A lysine on one of the target's β-strands marks this site: in the starting model it meets an antibody aspartate, a phenylalanine ring and a backbone hydrogen bond all at once. The target is the ribonuclease P protein component from an unclassified gammaproteobacterium, and the binder is an antibody Fv. All structures and binding outcomes here are computed, not measured.

Target: MIPSSNISFDRVIEKGHLLSNEYYKLFYIFKNNGTCRLGISLPKAAITKAHDRNRLKRVIRNSMDSLKKEKLDLVFLLKKNRGQYLKNDDMIVRDHLIRDSKTILLKKDNDGIS

Starting Fv: VH: EVQLQQSGPVLVKPGASVKISCKASGYTFTNDFMHWVRQSNGKSLEWIGRILFTLGFRSYKHNFKDKASLTVDKSSSTAYMELHSLTSEDSAVYYCARDEFDYWGQGTTLTVSS VL: QAVVTQESALTTSPGETVTLTCRSSTGAVTDYYHANWVQEKPDHLFTGLIAGTSNREPGVPARFSGSLIGDKAALTITGAQTEDEAIYFCALQIRSSTVFGGGTKLTVL

The two are predicted to dock like this:
């Protein structure tokens, strides 16, 4: 699981690469030094209850576990899909994040960092 | 229904600055971008930049980073683009476009003339 | 700086399948670039069709589909209709920027 960490959202969002679908935006940027860091934004307008937000944070961190050893900064932004985020959406988001994590690992050489 | 309404046409002299507005209605802003795009000579589209509506984080195409300044006013659901040091080469129609380019404003014609 | 290239014009007939392509000067178009497709109809009426390479926007007819074909992004219109006559732009997400192609004028005769 990628740990909670202090991360600059602005640099990752402004300079990073974007992977996107109807549920979320995922920004990433490879770096030369440091550990994998992940910022998460879950607006109350999209997911109202605190326990639901905490559950989704665990889903996100677990789904991208393959990235935990990479020199990488990540920012996850939840979109408001056709209304509120539902518990059944967890499986869809998990499947997308596993696929996106593989995409990110494959792109490592293309950015000239790995 | 999603609607993006832009401010009216502008005629200015070289060296001036102008601020174009884009008022959004018909949806709740969360982690959505507002994009700014211009169309010159009636054909080509140039992406200028984007702003994350909730947090104000911005990305610009490199050649526009000193030309354009993007801001948002969340209380009025309005995005702004200020264009600086205008020349006749900046004469174009300027559009705001939502997140996935699904909805576009009607366009704002900017004429820079001596 | 990346250049995004599209066919300048294509002609098709009602009922036929037509494919528009979008390539990047920086290399193969992959899911990494996240291609978007936008339709411009006369009088500068812009409408989004496809986001994220293959995700059809709500309300867009099912005959429009997006994909990757070889090293390019592609927009396929399966069973073209006369109202599909328009200019089609692709936009590629390259790092923190979006780059538009020059647009393809589709004529439906």
């Amino acid at each position: 699981m990628i740990p909670s960490s202090n991360i600059s959202f602005d640099r990752v969002i402004e300079k990073g690469h974007l992977l996107s679908n109807e549920y979320y935006k995922l920004f990433y940027i490879f770096k030369n030094n440091g550990t994998c860091r992940l910022g998460i934004s879950l607006p109350k307008a999209a997911i109202t209850k605190a326990h639901d937000r905490n559950r989704l944070k665990r889903v996100i961190r677990n789904s991208m576990d393959s990235l935990k050893k990479e020199k990488l900064d990540l920012v996850f932004l939840l979109k408001k899909n056709r209304g509120q985020y539902l518990k059944n959406d967890d499986m869809i988001v998990r499947d997308h994040l596993i696929r996106d994590s593989k995409t990110i690992l494959l792109k490592k050489d293309n950015d000239g960092i790995s | 229904e999603v609607q993006l309404q832009q401010s009216g046409p502008v005629l200015v002299k070289p060296g001036a600055s102008v601020k174009i507005s884009c008022k959004a209605s018909g949806y709740t802003f969360t982690n959505d971008f507002m994009h700014w795009v211009r169309q010159s000579n009636g054909k080509s589209l140039e992406w200028i930049g984007r702003i994350l509506f909730t947090l104000g984080f911005r990305s610009y195409k490199h050649n526009f980073k000193d030309k354009a300044s993007l801001t948002v006013d969340k209380s009025s659901s309005t995005a702004y683009m200020e264009l600086h040091s205008l020349t006749s080469e900046d004469s174009a129609v300027y559009y705001c476009a939502r997140d996935e380019f699904d909805y576009w404003g009607q366009g704002t014609t900017l004429t820079v003339s001596s | 700086q990346a250049v995004v290239t599209q066919e300048s014009a294509l002609t098709t007939s009602p009922g036929e399948t037509v494919t528009l392509t979008c390539r990047s000067s920086t290399g193969a178009v992959t899911d990494y670039y996240h291609a978007n497709w936008v339709q411009e109809k006369p009088d500068h009426l812009f409408t989004g069709l496809i986001a994220g390479t293959s995700n059809r926007e709500p309300g867009v007819p099912a005959r429009f589909s997006g994909s990757l074909i070889g090293d390019k992004a592609a927009l396929t219109i399966t069973g073209a209709q006369t109202e599909d006559e328009a200019i089609y732009f692709c936009a590629l997400q390259i790092r923190s920027s979006t780059v538009f192609g020059g647009g393809t004028k589709l004529t439906v005769l």

H: and L: mark the antibody's heavy and light chains, numbered sequentially rather than by an antibody scheme. Residues without a prefix, like that lysine, K25, belong to the target. Each design is made from the best so far, the incumbent.

## Design 1: H:N31R/H:F57R

H:N31 in CDR-H1 hydrogen-bonds to K25, S41 and the L78 backbone and lies against P43 and L77. H:F57 in CDR-H2 covers the helix residues F9, D10 and I13. With both changed to arginine, the Fv is predicted to bind far worse, so the start remains the incumbent. No reliable pose emerges. Long, charged side chains probably fit these partly nonpolar surfaces badly, though either change could be responsible.

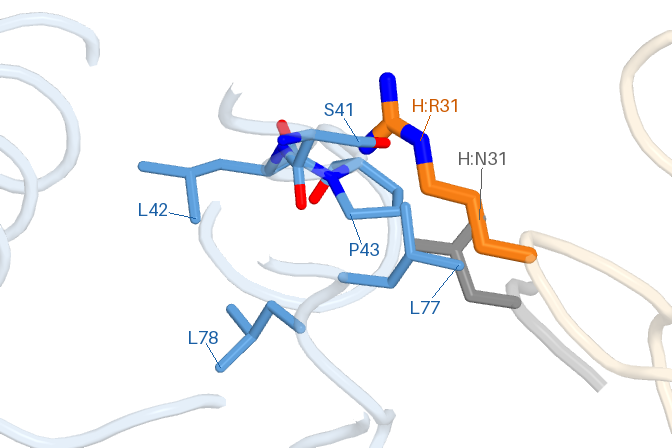
H:N31R overlaid on the starting pose, with the old side chain gray, the new one orange, and target residues including S41, P43, L77 and L78 blue. In every panel, a dashed line is a polar contact in that particular model; the text counts only contacts that most of the models share.

## Design 2: H:D32H/H:S59I

H:D32 in CDR-H1 only grazes K25, and H:S59 in CDR-H2 brushes I13 and E14. In predicted binding, this pair versus the incumbent goes to the incumbent by a wide margin. The complex cannot be placed with confidence, and such faint original contacts don't explain the loss. Removing a negative charge near K25 is one possible cause.

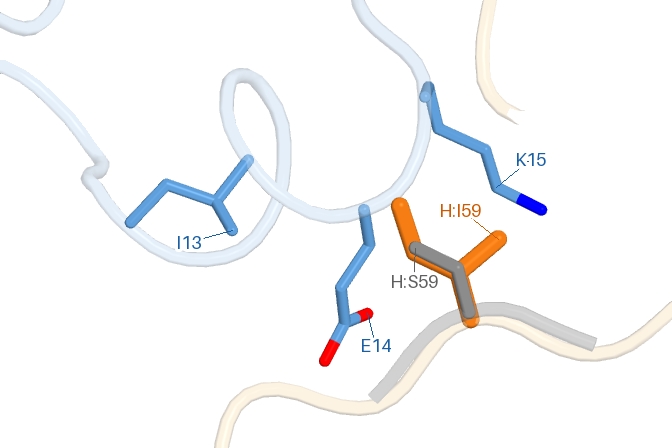
H:S59I overlaid on the starting pose, beside I13, E14 and K15.

## Design 3: H:F33N/L:S96K

H:F33 in CDR-H1 rests on I13, K25 and F27. L:S96 in CDR-L3 hydrogen-bonds to the E14 backbone and sits against E14 and K15. What these changes do to predicted binding is weaken it severely, and both are dropped. H:N33 keeps only K25, L:K96 loses the backbone bond, and L:R95 loses its bond to H17. Lost hydrophobic packing and a loosened CDR-L3 may both contribute.

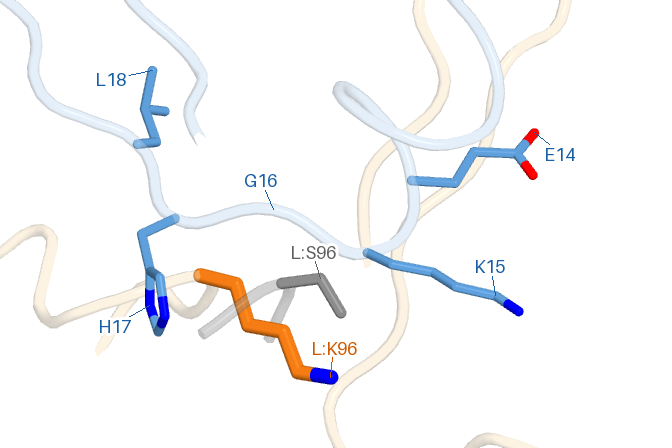
L:S96K beside the target stretch from E14 to L18.

## Design 4: L:Y32E/L:S96R

L:Y32 in CDR-L1 leans on K107 and hydrogen-bonds to D111, while L:S96 holds the E14 backbone. The variant's predicted affinity comes out about even with the incumbent, which stays. L:E32 makes only glancing contacts and L:R95 leaves H17, but L:R96 bonds to the K15 backbone. That new bond may stand in for the serine's.

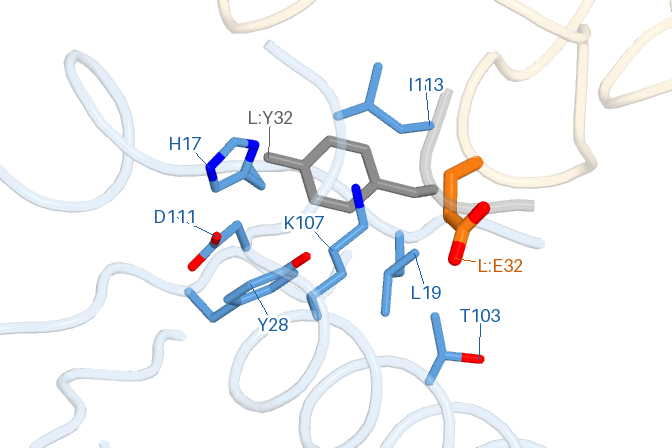
L:Y32E with H17, L19, Y28, T103, K107 and D111.

## Design 5: H:D32W/L:S96Y

H:D32 sits at the fringe of K25, and L:S96 bonds to the E14 backbone. Were the binder to take on both aromatics, the expected result would be weaker binding, so neither is kept. H:W32 still only skims K25. L:Y96 lies against E14 and K15 without the hydrogen bond, and L:R95's bond to H17 goes too. Added bulk seems a poor trade for those polar contacts.

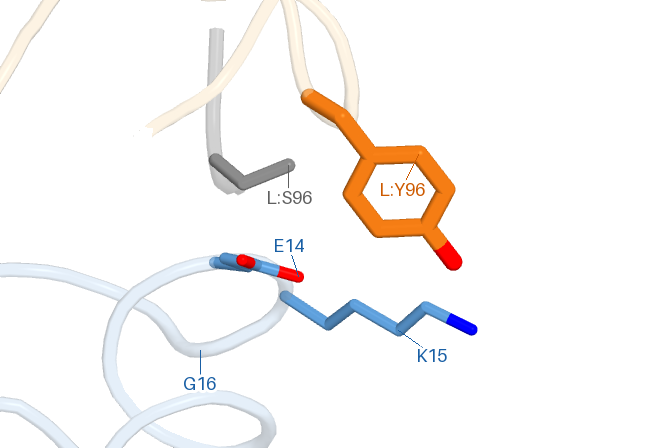
L:S96Y beside E14, K15 and G16.

## Design 6: L:D31N

Let's talk about L:D31N, which neutralizes a CDR-L1 residue that just reaches L19. It leaves modelled binding about the same, and the incumbent stands. The asparagine has no lasting target contact, so the charge appears to matter little in this pose.

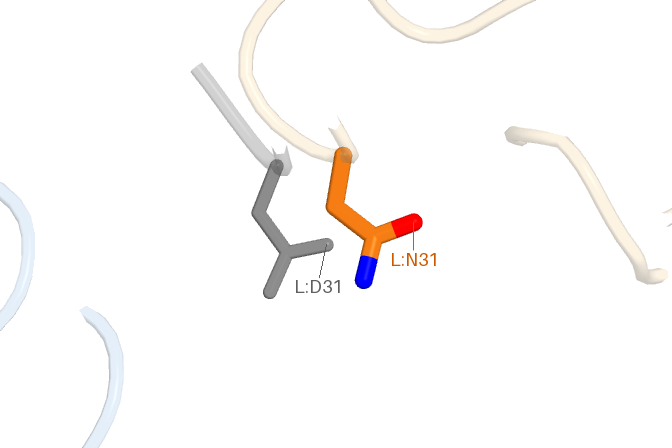
L:D31N, with no target residue close enough to draw.

## Design 7: H:F57I/L:N55R

H:F57 covers F9, D10 and I13, while L:N55 in CDR-L2 has no regular partner. Together the changes make the Fv bind better in the prediction, and this becomes the incumbent. H:I57 keeps the same helix contacts, L:R55 brushes N21 and E22, and L:H34 trades its S20 contact for a bond to the L18 backbone. Isoleucine may fit the helix more neatly, or arginine may benefit from the charge of E22.

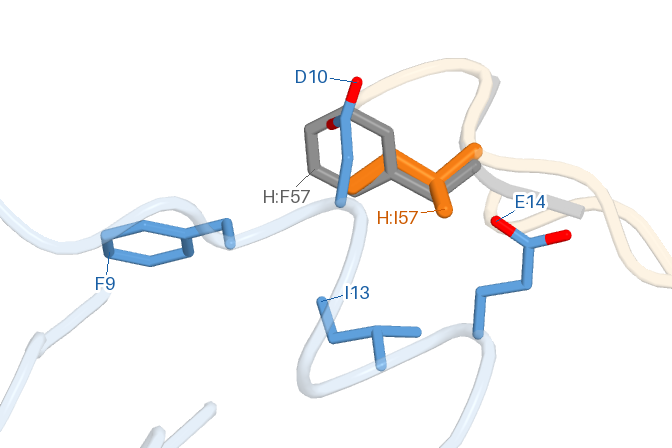
H:F57I against F9, D10, I13 and E14.

## Design 8: H:N31M/L:R95H

H:N31 bonds to K25, S41 and the L78 backbone, and L:R95 in CDR-L3 to H17 and the K15 backbone. Variant versus incumbent, the predicted advantage lies with the incumbent. H:M31 retains the L77 contact and its own backbone bond to K25, but loses S41 and L78. L:H95 holds H17 but not K15. The missing hydrogen bonds are the likely cost, since methionine lacks asparagine's amide and histidine lacks arginine's reach.

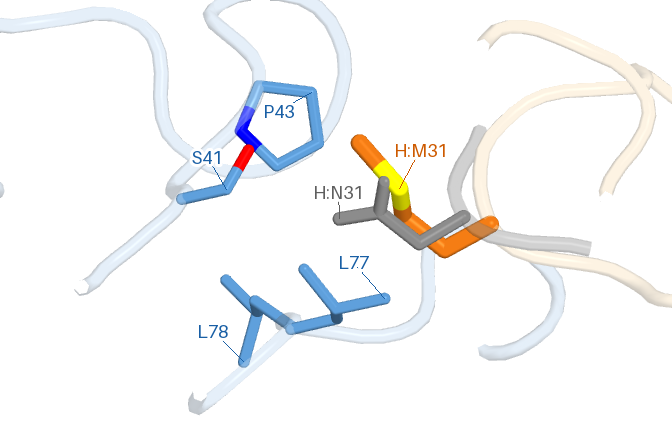
H:N31M among S41, P43, L77 and L78.

## Design 9: L:Y33R

L:Y33 in CDR-L1 makes no consistent target contact. What arginine does to computed binding is leave it much as it is, so the tyrosine stays. L:R33 finds no partner either. Neighboring L:Y32 shifts from H17 and Y28 toward T103, and H:S59 gains a bond to the E14 backbone, rearrangements that may roughly cancel.

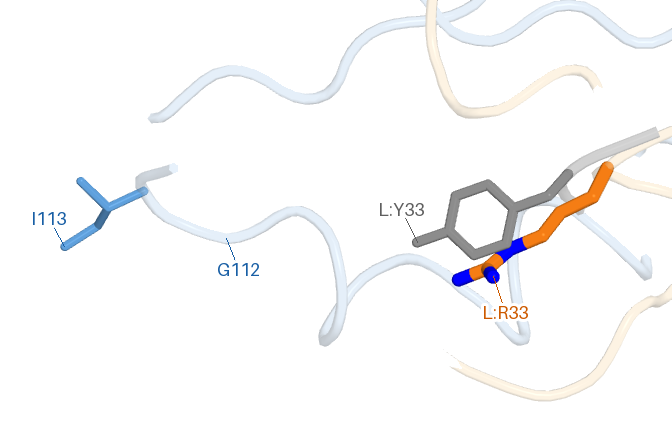
L:Y33R near G112 and I113.

## Design 10: L:T26S/L:R55S

L:T26 in CDR-L1 doesn't engage the target, and L:R55 only skirts N21 and E22. Set against the incumbent, predicted affinity comes out roughly level, and neither change is adopted. L:S26 remains uninvolved, L:S55 grazes E22, and L:H34 returns from the L18 backbone to S20. The arginine looks dispensable, which suggests, without isolating it, that H:F57I mattered more in design 7.

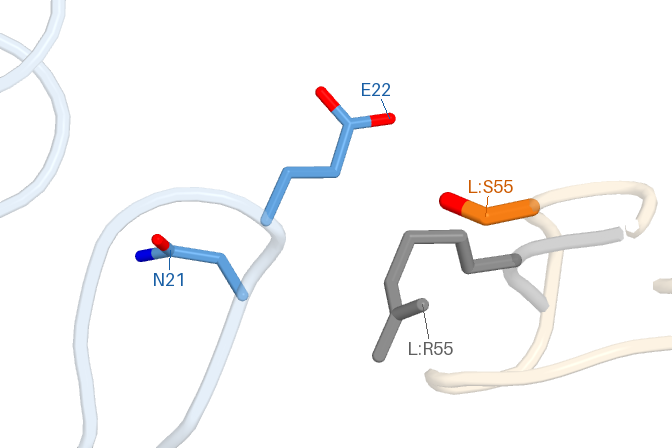
L:R55S beside N21 and E22.

## Design 11: L:Y32W/L:S96N

In this incumbent, L:Y32 bonds to H17 and also contacts Y28 and K107, while L:S96 still holds the E14 backbone. Were the binder to take both changes, predicted binding would hardly move, so the incumbent remains. L:W32 settles against T103 and K107, and L:N96 preserves the E14 bond, although H:R50 and L:H34 lose their bonds to the target backbone. A small polar amide apparently can do the serine's job.

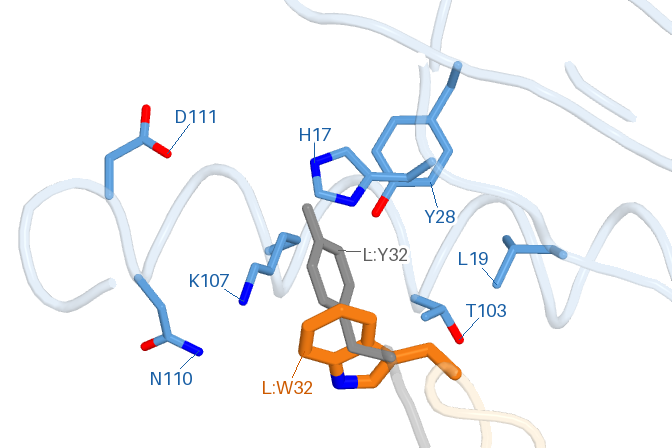
L:Y32W with H17, Y28, T103 and K107 among the surrounding residues.

## Design 12: L:I94Y

Now take L:I94Y, at a CDR-L3 position with no stable target contact. It helps predicted binding and is carried forward. The tyrosine has no persistent partner in this model either, so direct contact doesn't explain the gain. The effect may be indirect: H:L52 reaches I13, and H:I57 and H:S59 engage E14, while H:F33 leaves I13 and the L:H34 and L:R95 bonds to L18 and H17 lapse.

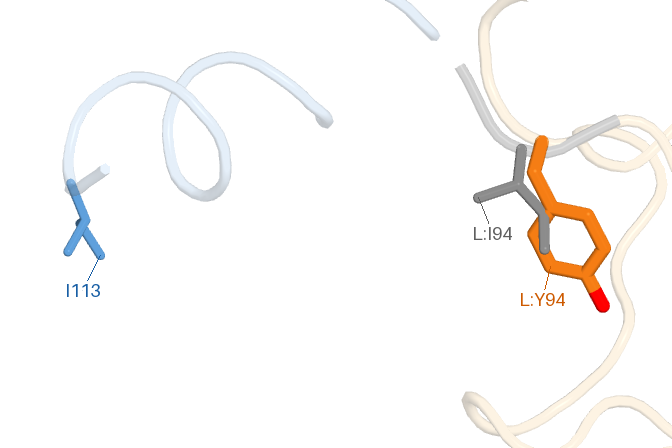
L:I94Y with the target's I113.

## Design 13: H:T28Y/L:Y32L

H:T28 in CDR-H1 lightly brushes A45 and K80. L:Y32 now bonds to H17 and Y28 and touches L19 and K107. These changes make the Fv a better predicted binder, giving a new incumbent. H:Y28 rests on A45, and L:L32 fits against H17 and K107. L:D31 gains a salt bridge to K107, L:H34 regains the L18 backbone, and H:F33 returns to I13 as CDR-H2 sheds its recent contacts. Better coverage of A45, a smaller residue beside K107, or both could account for it.

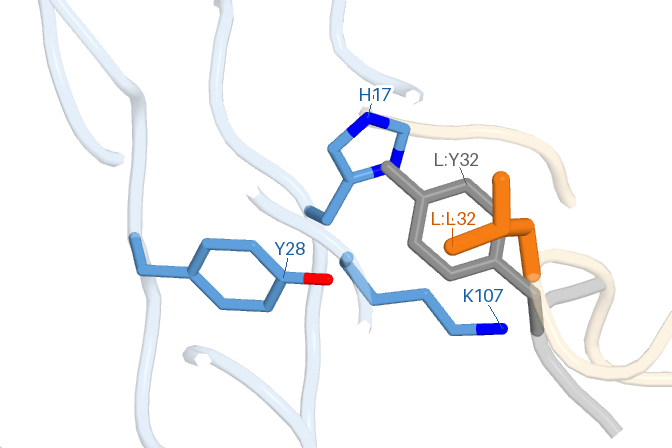
L:Y32L beside H17, Y28 and K107, with the previous binder overlaid on the new pose.

## Design 14: H:I57Y/L:L32Y

H:I57 sits on F9, D10 and I13, and L:L32 on H17 and K107. Between this variant and the incumbent, computed binding strongly favors the incumbent. H:Y57 keeps the helix contacts and adds E14, while L:Y32 moves to L19 and T103, and the L:D31 salt bridge disappears. Earlier incumbents tolerated L:Y32, so a bulky phenol on the helix is a suspect, but the two effects aren't separated.

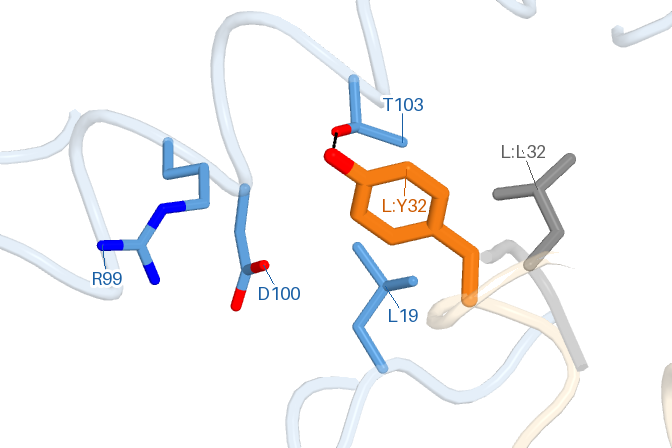
L:L32Y near L19, R99, D100 and T103, with the previous binder overlaid on the new pose.

## Design 15: L:Y94L

In the current incumbent, L:Y94 lies against H17. The predicted effect of leucine is to weaken binding, so the tyrosine is retained. L:L94 loses touch with the target, H:F33 and H:R50 let go of I13, and the L:D31 salt bridge breaks, though H:D99 regains one with K79. With both isoleucine and leucine faring worse, the tyrosine ring plausibly helps seat the wider interface.

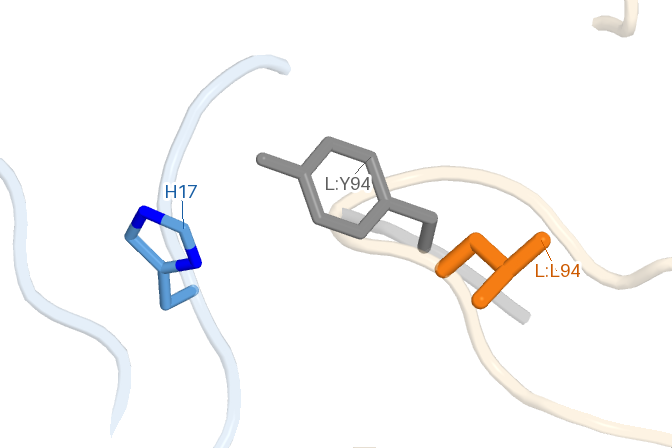
L:Y94L beside H17.

## Design 16: H:L52S/H:D99F

H:L52 in CDR-H2 contacts L77, and H:D99 in CDR-H3 forms a salt bridge with K25. The variant's modelled affinity comes out far behind the incumbent's, and it is discarded. H:S52 no longer holds the target, H:F99 touches L18 and K25 without pairing the charge, and H:T30 loses K80. Losing the salt bridge is a likely cost, but so is losing the leucine contact.

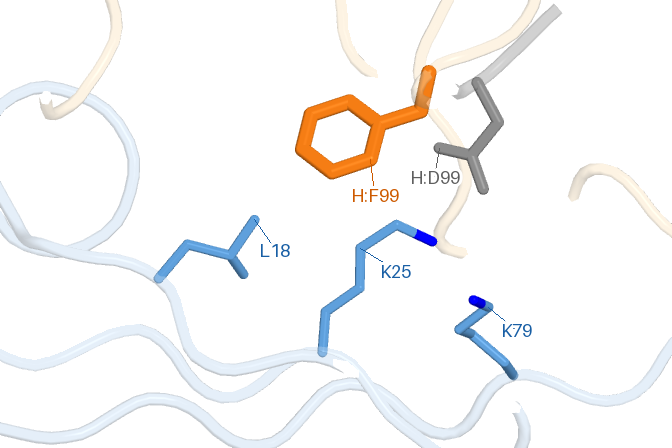
H:D99F among L18, K25 and K79.

## Design 17: L:S96Y

Consider L:S96Y alone, replacing the serine that bonds to the E14 backbone. It hurts predicted binding and is not kept. The tyrosine rests on K15 without that bond, and the H:F33 and H:R50 contacts with I13 and the L:D31 salt bridge are lost. This change could therefore explain design 5 by itself. Across position L:96, variants that keep a bond to the target backbone tie, while those that lose it fall behind.

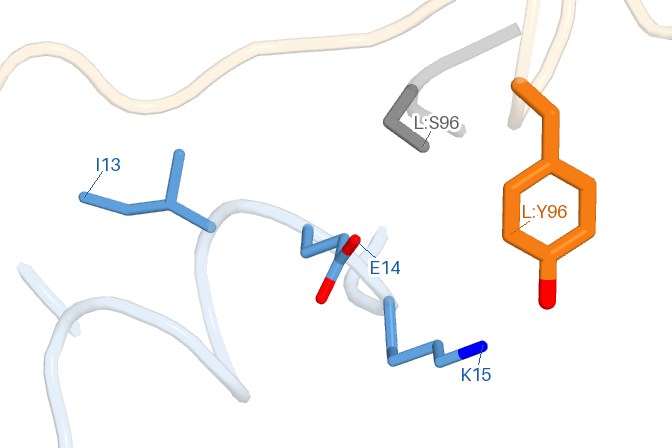
L:S96Y beside I13, E14 and K15.

## What the predictions favor

The overall best is design 13, carrying H:T28Y/H:F57I/L:Y32L/L:N55R/L:I94Y. It is predicted to bind far better than the start, with a confidently modelled interface.

Final Fv: VH: EVQLQQSGPVLVKPGASVKISCKASGYYFTNDFMHWVRQSNGKSLEWIGRILFTLGIRSYKHNFKDKASLTVDKSSSTAYMELHSLTSEDSAVYYCARDEFDYWGQGTTLTVSS VL: QAVVTQESALTTSPGETVTLTCRSSTGAVTDLYHANWVQEKPDHLFTGLIAGTSRREPGVPARFSGSLIGDKAALTITGAQTEDEAIYFCALQYRSSTVFGGGTKLTVL

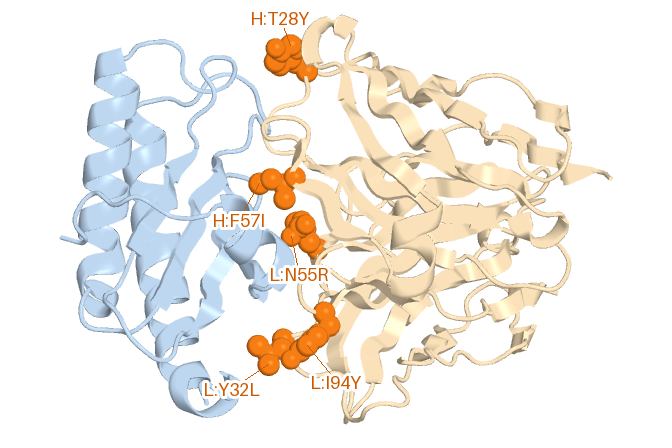
The final complex, with the target pale blue, the binder pale orange, and side chains that differ from the start as orange spheres.

On the heavy chain, the predictions favor specific polar contacts surrounded by hydrophobic ones. Keep an acid at H:99 for K25 and an asparagine at H:31 for S41 and the L78 backbone. Around them, use phenylalanine at H:33 over I13, K25 and F27, leucine at H:52 against L77, isoleucine at H:57 on the helix, and tyrosine at H:28 over A45. These preferences all come from paired changes, so each is an inference.

On the light chain, single changes support tyrosine over leucine or isoleucine at L:94, and serine over tyrosine at L:96, where a hydrogen bond to the E14 or K15 backbone seems to be what counts. The best model also has arginine at L:95 bonding to K15 and H17, and leucine at L:32 beside an aspartate that pairs with K107. The peripheral positions L:26, L:33 and L:55 look tolerant of the substitutions tried.

The predictions argue against trading a hydrogen bond or salt bridge for bulk at H:31, H:99 or L:96, and against small polar residues at H:33 or H:52. Treat arginine or tyrosine at H:57 with suspicion, along with changes at H:32 and H:59, where a faint contact does not guarantee a free position.